# A minibinder for the AP complex sigma subunit

The target is AP complex subunit sigma.

Target sequence: MIQAVYIFNNQGKPRLISDYRNLDVQKSQEFLKETYNLIKTRKDNQCNFIEGSKLLGGSNTKIIYRHYATLYFVFVVDSSESELGILDLIQVLVESLDKCFENVCELDIVFKCDQVHYILNEIISGGMVLETKYGEVVHAFNEQSKIK

Starting minibinder sequence: SESEFRRRLRAYLKEILKRPFERLKEIFRSTLEEARSQGASEEVIELLNRIRDIIKSIMLRILFAIEAI

Backbone model:
Amino acid sequence: MIQAVYIFNNQGKPRLISDYRNLDVQKSQEFLKETYNLIKTRKDNQCNFIEGSKLLGGSNTKIIYRHYATLYFVFVVDSSESELGILDLIQVLVESLDKCFENVCELDIVFKCDQVHYILNEIISGGMVLETKYGEVVHAFNEQSKIK
Amino acid sequence: SESEFRRRLRAYLKEILKRPFERLKEIFRSTLEEARSQGASEEVIELLNRIRDIIKSIMLRILFAIEAI
């Protein structure tokens, strides 16, 4: 199960929070900040996961992320999720955003956050993966945008 | 309160920045399409992309200043 999805910038400022754990906003923001602190100290760009959950000191959670320009795309998952499978899912999200926003950048995420949530919800619902093909995600987004 | 005023001010200034950003994307999309249709060189296309990216960088700095309020 996917527990949360975060997008934040190089300074750790939140750009998107989708938390499937029924947490209040303050708790989700605390987890995002802790996640940023863990990631900002890493040099390794070949292994984009952190095991043993630093969030509240628990085990059985994984933090899997990818850095794209000024943004970090982060998935917090339980032990049932494959690290490679989640990295592929991050790629689907980034490619979907890039296609839908025509060269996505941080300003797009800030100003079109409702559309970002729509795109994410085509991929993941309630922590469960729905779609893994970015072409289907982009098609759904384009069909939704025809409704005025 | 002072903190609520600042929150509303930040939201208002972000909204003011949103429209110029959307217009920038429209202008450069149409300019790049026109340049390609007229056979513009790769050097010209790269220059246009560089100019767009500079303007985006300035707008991002403005966003950061707004967020610091």

All structures and binding effects described here are computed predictions, and none has been measured.

## The first helix and the target surface around F111

The first candidate combines L17H, in the binder's first helix, with E67D, in its second. Predicted binding is much weaker. In the parent sequence, L17 rests against target F111, while E67 forms salt bridges with target K13 and R15. Histidine is more polar than leucine, and aspartate holds its charge on a shorter arm than glutamate. The model finds no reliable placement for this binder, and either mutation could be responsible.

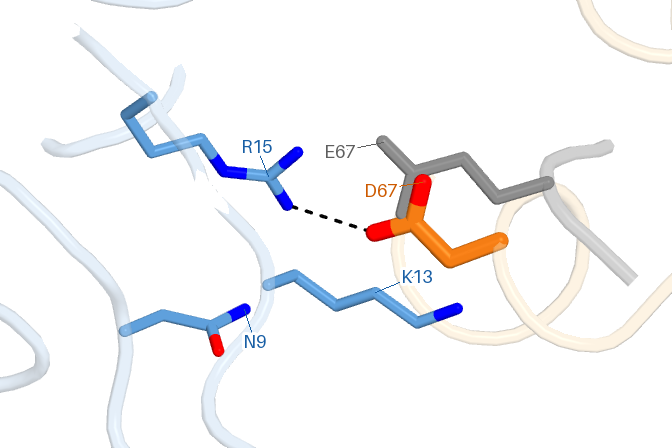
E67D near target N9, K13 and R15, with the old side chain in gray, the new one in orange and target residues in blue. Only one of the repeated predictions is pictured each time, with dashes for its possible hydrogen bonds; the text counts only contacts that most of the models share.

With L17D and F21D together, the binder is far less likely to bind, by the model. The parent's F21 lies across target C105, L107, D108 and F111, and L17 adds to the cover on F111. No dependable complex emerges with the aspartates, probably because they put negative charges on a largely nonpolar patch whose one charged member, D108, is also negative.

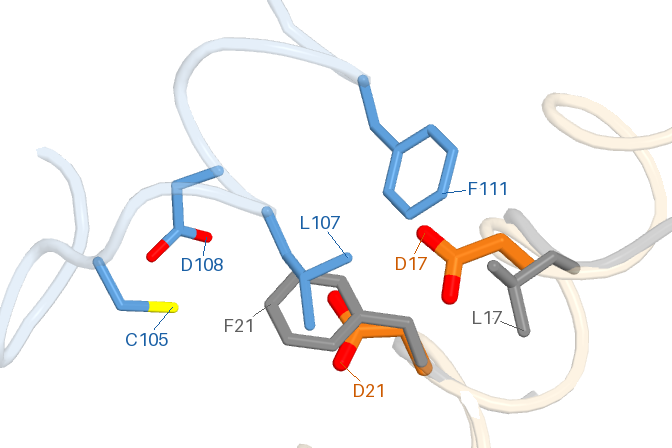
F21D and L17D, overlaid on the parent's pose, with target C105, L107, D108 and F111.

Pairing L17Y with F21H is predicted to be severely damaging. Both new side chains have rings, yet the packing on target F111 and its neighbors gives way to an uncertain binding position. Tyrosine may be too bulky at 17, or histidine too small and polar at 21; this candidate cannot separate the two.

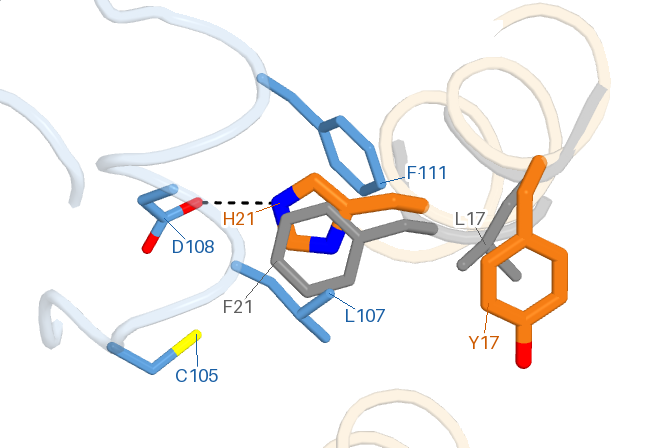
F21H and L17Y beside target C105, L107, D108 and F111.

F21W alone is predicted to be tolerated, with about the same affinity. Tryptophan covers the same target residues as phenylalanine and adds a hydrogen bond to D108. The site evidently has room for a larger ring, but the extra bond brings no clear gain, and the starting sequence remains the parent.

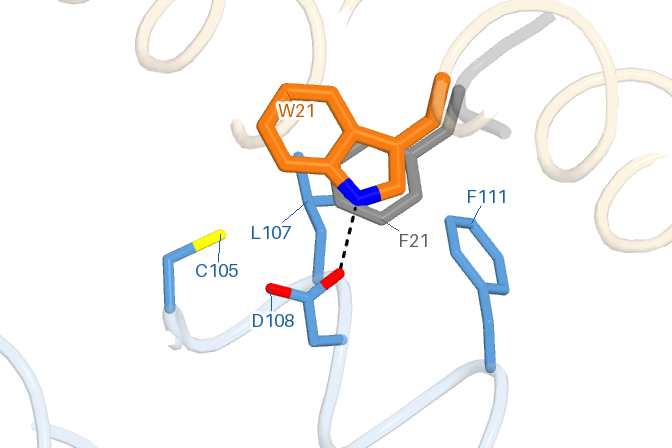
F21W against target C105, L107, D108 and F111.

The next candidate carries L17I and F21Y, and its predicted binding is stronger. I17 keeps the contact with target F111. Y21 preserves the packing on C105, L107, D108 and F111 while forming a hydrogen bond to D108. Tyrosine plausibly suits a nonpolar patch with an acidic edge, but tryptophan bonds to D108 without a gain, and isoleucine may contribute as well. The credit belongs to the pair, and both mutations enter the parent sequence.

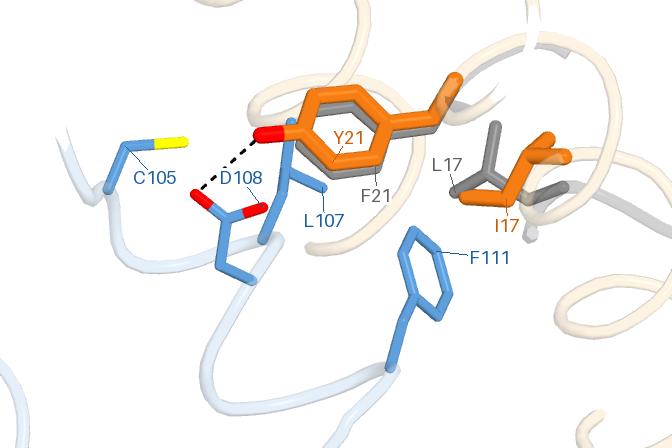
F21Y and L17I with target C105, L107, D108 and F111.

## The target loop around N103 and the neighboring patch

K56R, in the binder's second helix, leaves predicted affinity essentially unchanged. In the current parent, K56 donates a hydrogen bond to the backbone of target N103. Arginine retains it, bonds further with N103 and lies against C105. Either long, positive side chain seems able to serve this loop, and lysine stays.

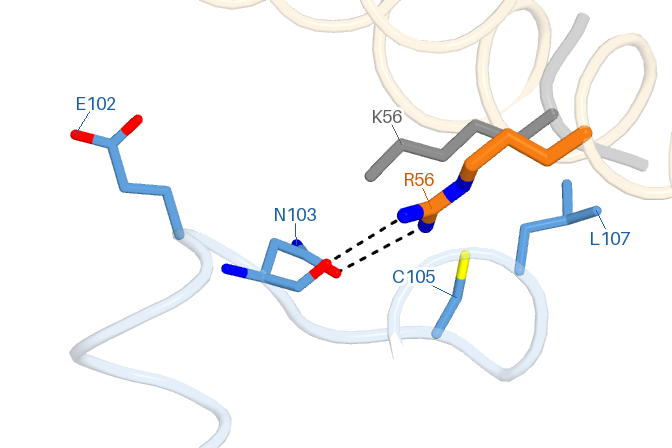
K56R beside target E102, N103, C105 and L107.

When Y21P is combined with R52K, predicted affinity is much lower. The binder's R52 only grazes target N103, whereas Y21 supplies broad packing and the bond to D108. The model can no longer settle on a bound arrangement. Proline is the likelier cause, since it removes the aromatic ring and tends to disrupt helices, although neither mutation is tested alone.

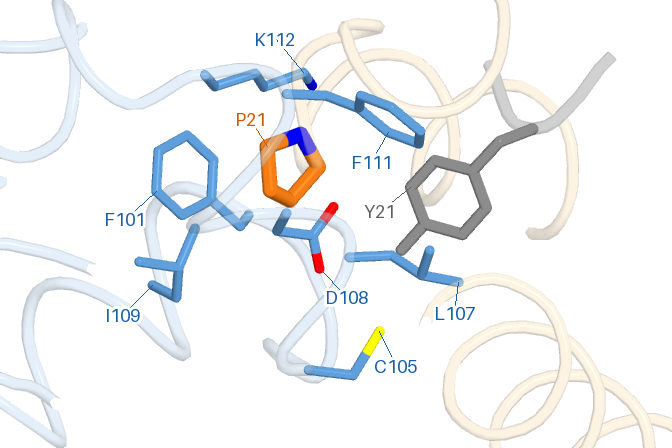
Y21P, overlaid on the parent's pose, with nearby target residues including C105, L107, D108 and F111.

## The basic site at K13 and R15

E67V makes the binder much less likely to bind, by the model. In the parent, E67 lies along target K13 and forms a salt bridge with R15. Valine is short, branched and uncharged, so it cannot replace that pairing, and the candidate has no convincing placement on the target.

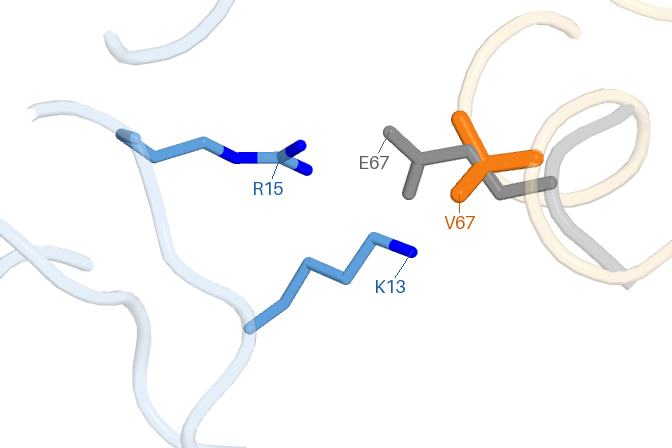
E67V, overlaid on the parent's pose, near target K13 and R15.

For E67M, predicted binding is also far weaker. Methionine has the length and flexibility to lie along target K13 as glutamate does, but offers R15 no opposite charge, and the complex is again uncertain. Together with valine, it suggests that filling the space at 67 is not enough and that the carboxylate matters.

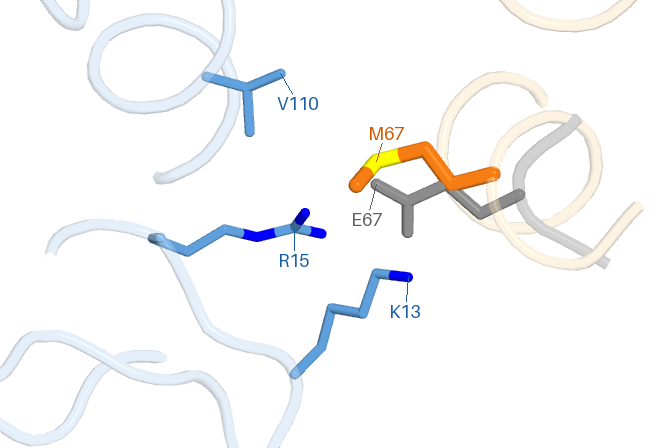
E67M, overlaid on the parent's pose, with target K13, R15 and V110.

## Packing along the target helix from E106 to F111

A candidate with Y21R and L60H has far lower predicted affinity. The parent's Y21 and L60 both touch target L107, from different binder helices, and L60 also meets E106. Arginine could in principle pair with target D108, but no reliable complex forms in the model. A reasonable inference is that polar replacements cover L107 poorly, though the share of each mutation is unknown.

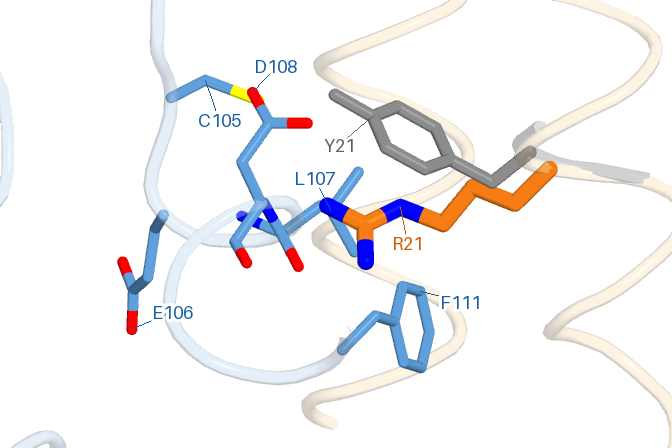
Y21R, overlaid on the parent's pose, with target C105, E106, L107, D108 and F111.

L60K on its own is predicted to be highly damaging. Leucine sits against target E106 and L107, and with lysine the model loses a well-defined binding position. A nearby glutamate might seem to invite a positive charge, but the result suggests that this position needs nonpolar packing, and that burying an amine here costs more than E106 can repay.

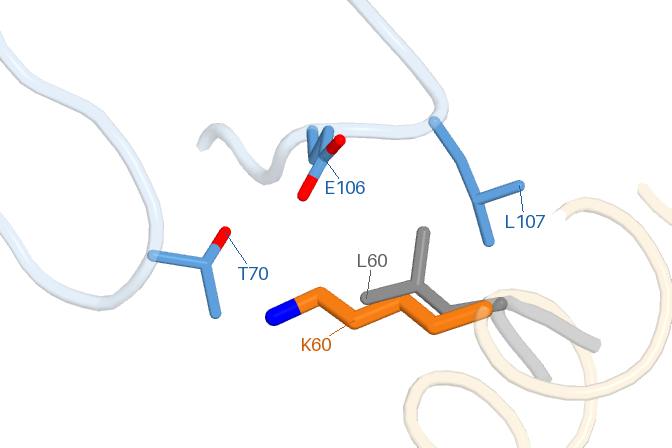
L60K, overlaid on the parent's pose, near target T70, E106 and L107.

With K18W, in the first helix, predicted binding is much weaker. The binder's K18 leans on target F111, and tryptophan touches the same residue, so the contacts do not explain the loss. Placing a large ring beside an aromatic target residue is no guarantee of a better fit, and lysine is kept.

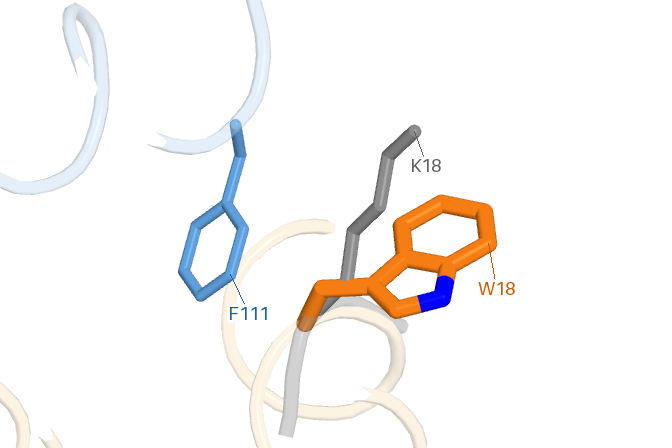
K18W next to target F111.

L63I, in the second helix, is predicted to be tolerated, with no clear change in affinity. Leucine contacts target L107 and V110, whereas isoleucine contacts F111 instead. The differently branched side chain appears to trade one piece of nonpolar surface for another. The parent sequence keeps L63.

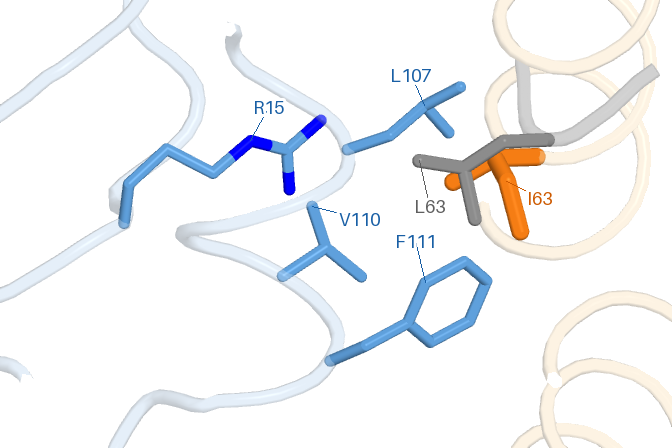
L63I among target R15, L107, V110 and F111.

## The polar edge at E106 and R15

F64Y is predicted to be advantageous. The binder's F64 already rests on target E106, and tyrosine keeps that packing while its hydroxyl forms a hydrogen bond to the same residue. Because this is the only mutation, the gain can be assigned to it. The likely reason is that the hydroxyl gives the carboxylate a partner without sacrificing the ring's contact. Y64 joins I17 and Y21 in the parent sequence.

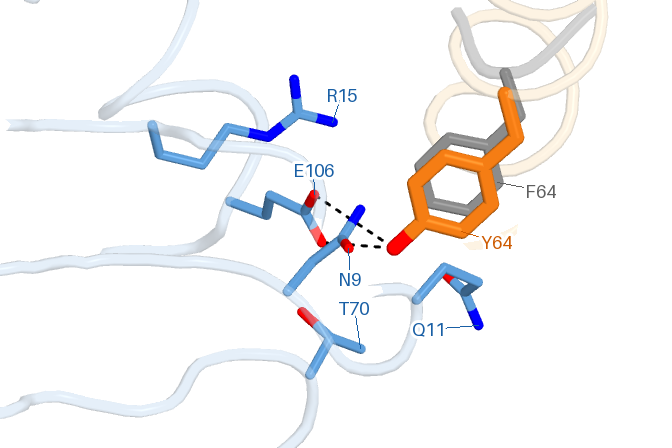
F64Y with target E106 and nearby N9, Q11, R15 and T70.

Combining Y64H with E67Q gives much lower predicted affinity. H64 still forms a hydrogen bond to target E106 but loses the packing against it. Q67 still reaches target R15, but with a hydrogen bond in place of the salt bridge. A new contact between binder K14 and target V110 does not compensate. Keeping the same partners appears insufficient when ring packing and charge pairing are lost, though the two effects cannot be separated.

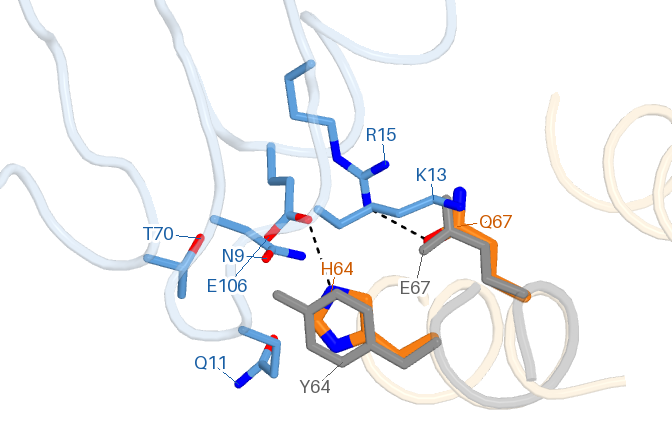
Y64H and E67Q with surrounding target residues including K13, R15 and E106.

## The loop residues N103 and K112

K56R is tried again, now in the parent containing Y64, and predicted binding is about as strong as before. Here lysine already both bonds to the backbone of target N103 and touches C105. Arginine keeps these interactions and adds hydrogen bonding to N103, once more without a clear benefit. K56 is retained.

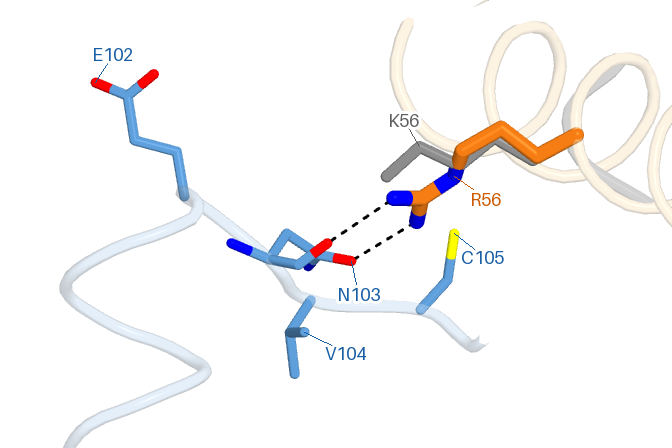
K56R alongside target E102, N103, V104 and C105.

With E22D, in the first helix, the binder is about as likely to bind as its parent, by the model. Both glutamate and the shorter aspartate form a salt bridge with target K112, so this pairing seems to allow some latitude in length. Elsewhere, binder D53 gains a hydrogen bond to target N103. The mutation is not carried forward.

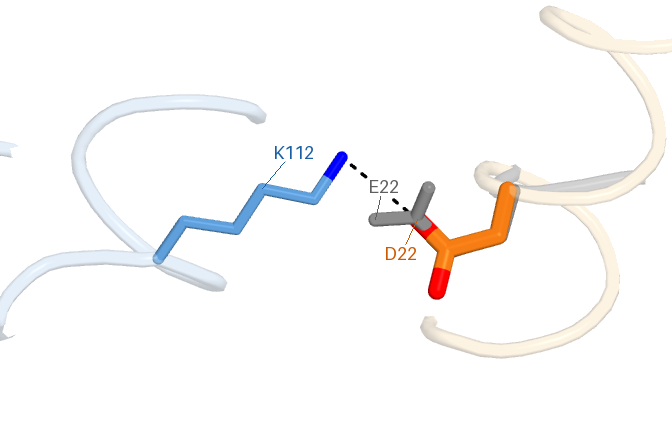
E22D facing target K112.

## What the target asks of a binder

The best design carries L17I, F21Y and F64Y. Its predicted binding is much stronger than that of the starting sequence, and its interface is modelled with confidence.

Final sequence: SESEFRRRLRAYLKEIIKRPYERLKEIFRSTLEEARSQGASEEVIELLNRIRDIIKSIMLRILYAIEAI

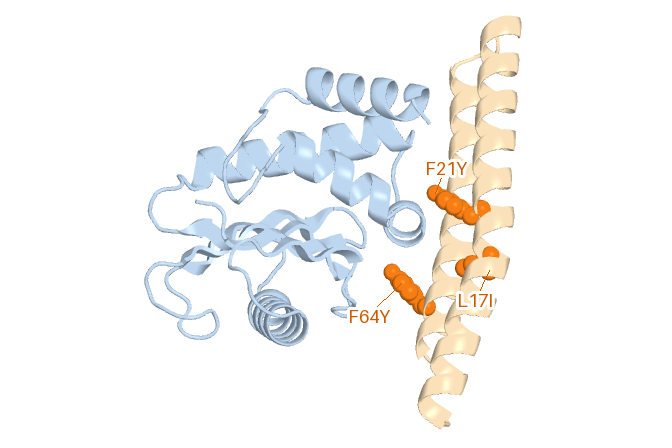
The whole final complex, with the target in pale blue, the binder in pale orange and the side chains that differ from the start as orange spheres.

The predictions favor a binder that covers the target's nonpolar surface at C105, L107, V110 and F111 with both helices. Binder position 21 suits a large aromatic side chain, with tyrosine adopted alongside isoleucine at 17. Leucine is favored at 60, and either leucine or isoleucine serves at 63. At 64, tyrosine is preferred over phenylalanine, apparently because it both packs on target E106 and bonds to it.

Around this core, the predictions favor complementary charges. Glutamate at binder position 67 pairs with target R15, and every candidate that replaces it fares much worse. Position 22 accepts either acid opposite target K112, and position 56 accepts lysine or arginine at target N103. Binder K25 pairs with target D108 and bonds to the backbone of F101, despite lying near the like charge of K112, while binder R29 pairs with target E102. Neither of these binder residues is varied, so their importance is untested.

The clearest things to avoid are lysine at 60, tryptophan at 18 and nonpolar residues at 67. Charged residues, histidine or proline at 21, and polar residues at 17, are also disfavored, though that evidence comes only from paired mutations. Extra hydrogen bonds do not reliably raise predicted affinity, and the candidates that improve add them while keeping the existing packing and the salt bridge to target R15.